The binder covers a patch of a Ferritin/DPS domain-containing protein from Clostridium where two helical stretches lie beside a loop near the N-terminus. Aromatic and aliphatic side chains share this surface with acidic groups and lysines.

Target sequence: MEAKHIYKSDLPYPEISCQDKNKSYANLIQVNYAGAISELTAINQYIYHSLAISEKFKDAAHYLKHIAMVEMEHLEILGKLIIALGGNPRFEINKGGRELEWSPKFIEYGSNLASMLRENIDGEKAAIRQYKSTISLIKDDKVIKVLERIIEDEEVHIETLTLLYIKFCKKK

The starting binder, a 74-residue miniprotein: NADSFGAFGNGDPEIFARFDGLLLLLHDVRRKAPLFSDAERAELVSLIQSADPANPADLERAADTYRRYMAERQ

Every structure here is modelled, and every binding outcome is a prediction drawn from the modelled interface, never a measurement. Each trial makes one replacement in the template, the best design so far, and is compared with it.

## Trial 1: F8→H

Binder F8, in the opening loop, rests against target F168. Does F8→H weaken predicted binding?

Result: No, predicted binding is about unchanged. The histidine only grazes target K56, so the lost aromatic contact seems dispensable here. The template keeps F8.

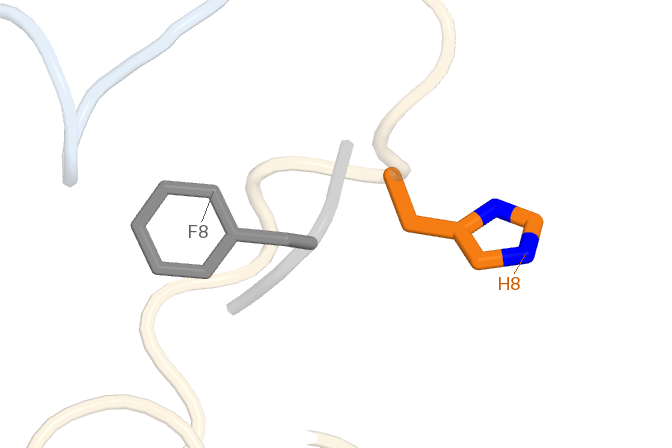
F8→H, with the old binder laid onto the new pose, shows the old side chain in gray and the new in orange, while target residues, blue in close-ups, are too distant to draw. Here and below, any dashes link polar atoms that lie close in one sampled model; a bond that most other predictions lack is treated as absent in the text.

## Trial 2: F5→I

Binder F5, in the same loop, also leans on target F168. Before F5→I goes on an order sheet, should we expect it to hurt binding?

Result: No, it is essentially neutral in the model. Isoleucine just brushes F168, suggesting that little depends on a ring at this position. F5 stays.

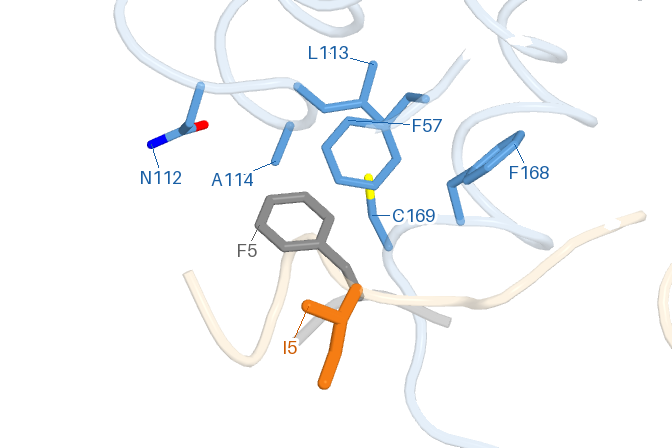
F5→I is shown with target residues including F57, F168 and C169.

## Trial 3: D20→M

Binder D20, on the first helix, hydrogen-bonds to target Y63. True or false: D20→M makes a weaker predicted binder.

Result: True, far weaker. The model cannot place the variant reliably. Methionine is a poor substitute for a carboxylate as a partner for the tyrosine hydroxyl, which probably explains the loss. D20 stays.

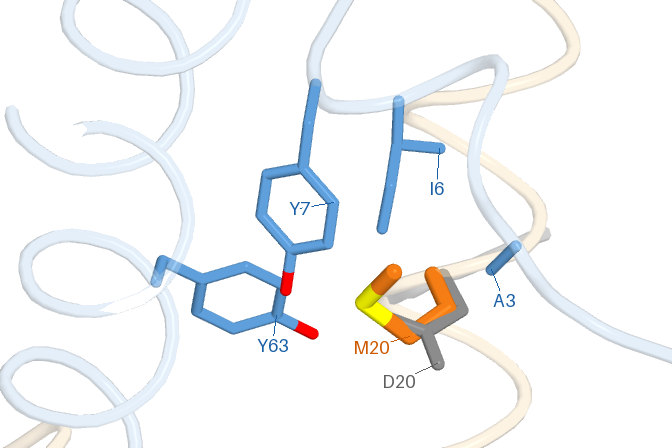
D20→M is laid onto the earlier design's pose beside target A3, I6, Y7 and Y63.

## Trial 4: S4→N

Binder S4, in the opening loop, only skims target F168, C169, K170 and K171. Could S4→N cost the binder some of its predicted grip?

Result: No, the modelled grip stays much as before. Asparagine lightly touches F168, K170 and K171, and exchanging small polar residues at this fringe apparently matters little. The template keeps S4.

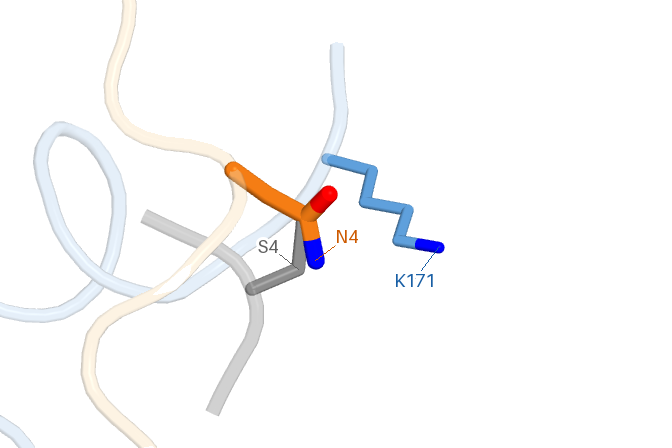
S4→N is shown with target K171.

## Trial 5: H27→M

Binder H27, on the first helix, lies against target V156. Does H27→M weaken predicted binding?

Result: No, predicted binding hardly moves. Methionine also lies against V156, while binder L24 loses its contact with target H5. A more hydrophobic side chain seems to bring no net gain, and H27 remains for the next trial.

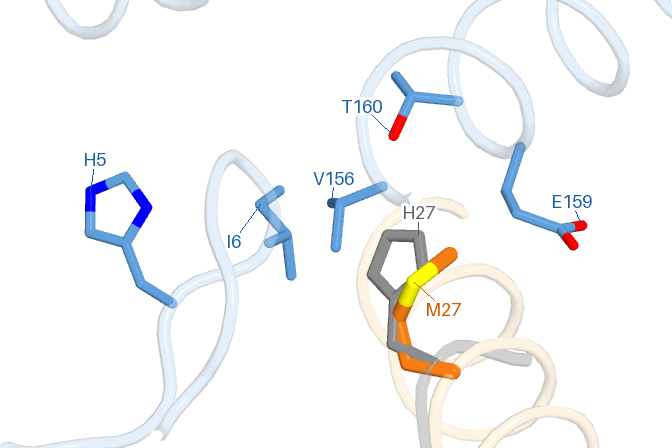
H27→M is shown with target H5, I6, V156, E159 and T160.

## Trial 6: G6→S

Binder G6, in the opening loop, has no lasting contact with the target. Before we order G6→S, is it expected to hurt binding?

Result: No, the prediction is essentially neutral. Serine makes only glancing contact with target F57, so there appears to be room for a small side chain but little for it to do. G6 stays.

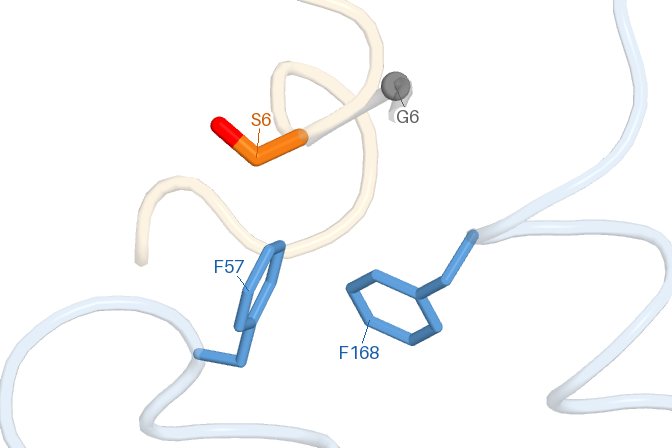
G6→S is shown with target F57 and F168.

## Trial 7: F16→D

Binder F16, on the first helix, sits against target D59, H62 and Y63. True or false: F16→D makes a weaker predicted binder.

Result: True, predicted binding is weaker, and no dependable docked arrangement emerges. Aspartate removes a nonpolar surface and would bring negative charge near D59, and either could account for the decline. The replacement is dropped.

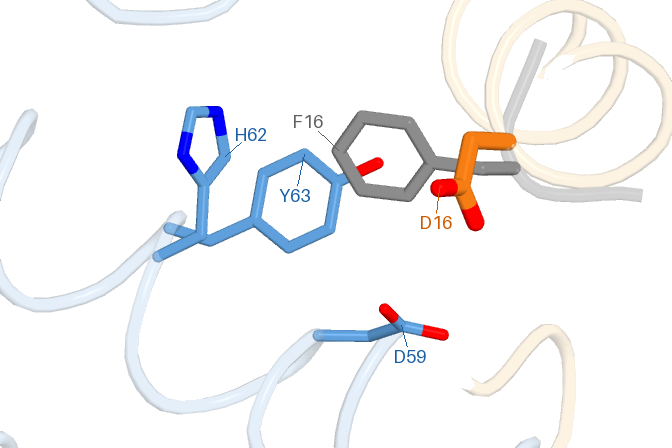
F16→D is shown with target D59, H62 and Y63.

## Trial 8: R30→N

Binder R30, on the first helix, lies against target E155 and E159 and forms salt bridges with both. Could R30→N loosen the predicted grip?

Result: No, the modelled grip tightens. Asparagine touches E159 and hydrogen-bonds to it, and the salt bridges are gone. The contacts alone do not explain the gain. Exposed salt bridges often contribute little, and a short amide may be cheaper to hold in place than a long, flexible arginine. N30 enters the template.

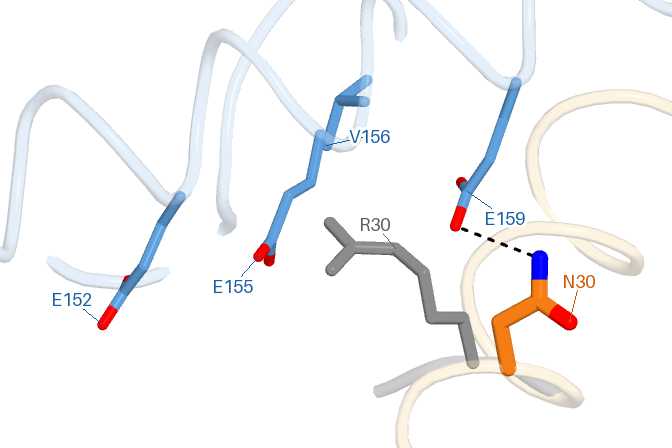
R30→N is shown with target E152, E155, V156 and E159.

## Trial 9: D20→P

In the current template, binder D20 touches target I6 as well as hydrogen-bonding to Y63. Does D20→P weaken predicted binding?

Result: Yes, the prediction is far weaker, with no trustworthy placement on the target. Proline may distort the helix, but methionine, which suits helices, also fares very badly. The likely shared cause is the loss of aspartate's bond to Y63. D20 stays.

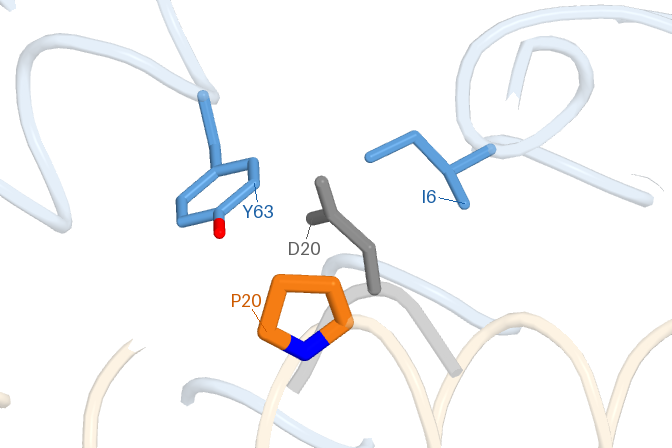
D20→P is shown with target I6 and Y63.

## Trial 10: G9→D

Binder G9, in the opening loop, hydrogen-bonds through its backbone to target D59. Before we order G9→D, should we expect binding to suffer?

Result: Yes, predicted binding suffers. The binder shifts on the target, and the new aspartate only grazes D59. Repulsion between the carboxylates is one plausible cause, and another is that the loop needs glycine's backbone freedom. The template keeps G9.

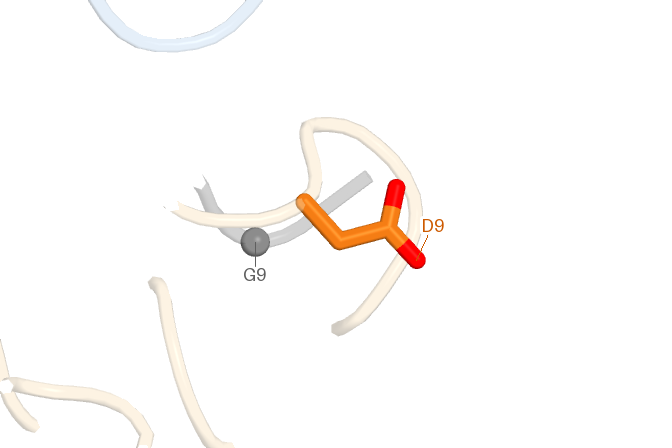
G9→D is shown with the old binder laid onto the new pose and no target residue near enough to draw.

## Trial 11: L23→D

Binder L23, on the first helix, nestles among target I6, Y63, T160 and L163. True or false: L23→D makes a weaker predicted binder.

Result: True, far weaker. The model finds no convincing way to seat the variant. These neighbours form a largely nonpolar hollow, where a carboxylate would probably shed its water with little compensation. L23 stays.

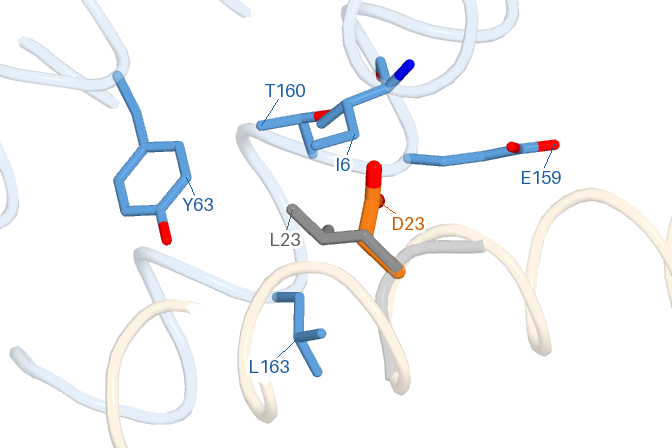
L23→D is laid onto the earlier design's pose beside target I6, Y63, E159, T160 and L163.

## Trial 12: H27→R

Binder H27 still rests on target V156 and now also hydrogen-bonds to E159. Could H27→R cost some of the predicted grip?

Result: No, the modelled grip tightens. Arginine keeps the V156 contact and, in place of the E159 bond, hydrogen-bonds to the backbone of target H5, I6 and K8. Elsewhere, the backbone of binder N10 gains a hydrogen bond to target D59. Arginine's reach and its donor-rich tip probably let it fasten the target's N-terminal loop, which the earlier methionine could not do. R27 joins N30 in the template.

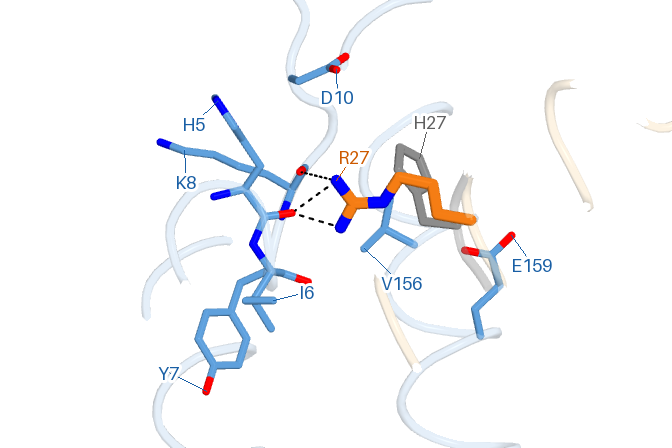
H27→R is shown with target H5, I6, Y7, K8, D10, V156 and E159.

## Trial 13: F16→I

Binder F16 still presses against target D59, H62 and Y63. Does F16→I weaken predicted binding?

Result: No, the predicted binder is far stronger. Isoleucine lies against D59 and H62, and its backbone hydrogen-bonds to Y63. Binder F8 trades target Y63 for K167, and binder I48 meets target L163, while binder L26 and P53 lose their contacts with target E159 and K167, respectively. A smaller side chain may let the binder settle more favorably, provided it stays nonpolar, as aspartate does not. I16 is carried forward.

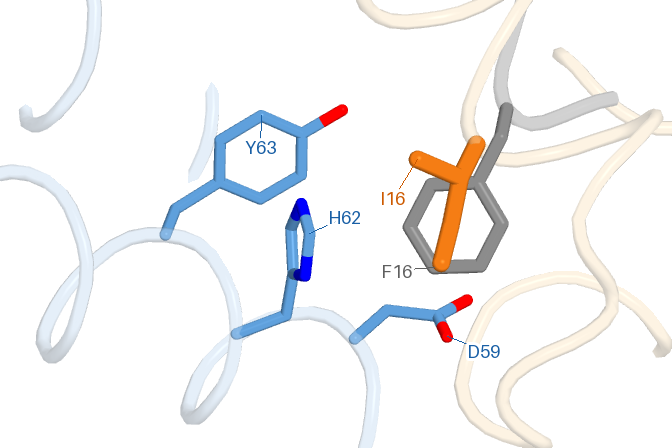
F16→I is shown with target D59, H62 and Y63.

## Trial 14: F5→Y

In this template, binder F5 leans on target K56. Before F5→Y goes on the order sheet, is it expected to hurt binding?

Result: No, it is essentially neutral in the model. Tyrosine lies against target K167 instead, and binder P53 regains its contact with that lysine. Together with the isoleucine trial, this suggests an adaptable position with no essential partner. F5 stays.

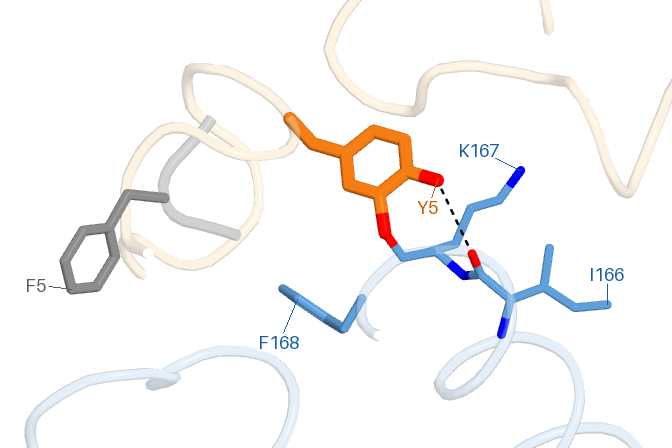
F5→Y, with the old binder laid onto the new pose, is shown with target I166, K167 and F168.

## Trial 15: G11→K

Binder G11, in the opening loop, makes a backbone hydrogen bond to target D59. True or false: G11→K makes a weaker predicted binder.

Result: True, far weaker. Lysine only brushes target K58 and D59. The backbone bonds from binder G9 to target D59 and from binder I16 to target Y63 disappear, as does binder F8's contact with target K167. These wider losses suggest that glycine permits a loop shape on which its neighbours depend. G11 stays.

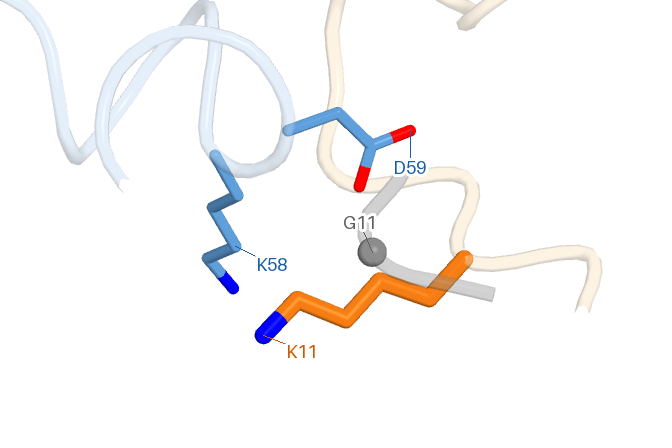
G11→K is shown with target K58 and D59.

## What this target wants

The best design carries R30→N, H27→R and F16→I. It is predicted to bind far better than the start, and its interface is modelled with confidence.

Final sequence: NADSFGAFGNGDPEIIARFDGLLLLLRDVNRKAPLFSDAERAELVSLIQSADPANPADLERAADTYRRYMAERQ

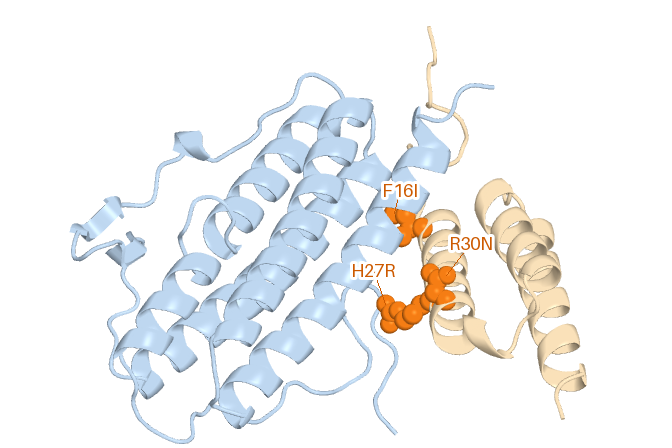
The whole final complex has the target in pale blue and the binder in pale orange, with side chains that differ from the start as orange spheres.

The predictions favor a binder whose first helix carries the interface. They favor compact, nonpolar isoleucine at binder position 16 beside target D59 and H62, aspartate at 20 to hydrogen-bond to target Y63, and leucine at 23 against target Y63, T160 and L163. Farther along, they favor arginine at 27, which bonds to the backbone of the target's N-terminal loop and forms a salt bridge with target D10 in the final model, and asparagine at 30 facing target E159.

Other modelled contacts go untested by replacement. Binder F19 lies against target Y63, L163, L164 and K167, binder L24 meets target K4 and I6, and the backbones of binder I48, Q49 and A51 bond to target K167.

In the binder's opening loop, positions 4, 5, 6 and 8 tolerate the replacements tried, but the predictions favor keeping glycine at 9 and 11, where the backbone engages target D59. They argue against putting charged side chains in place of those glycines, introducing aspartate at 16 or 23, or giving up the hydrogen-bonding side chain at 20.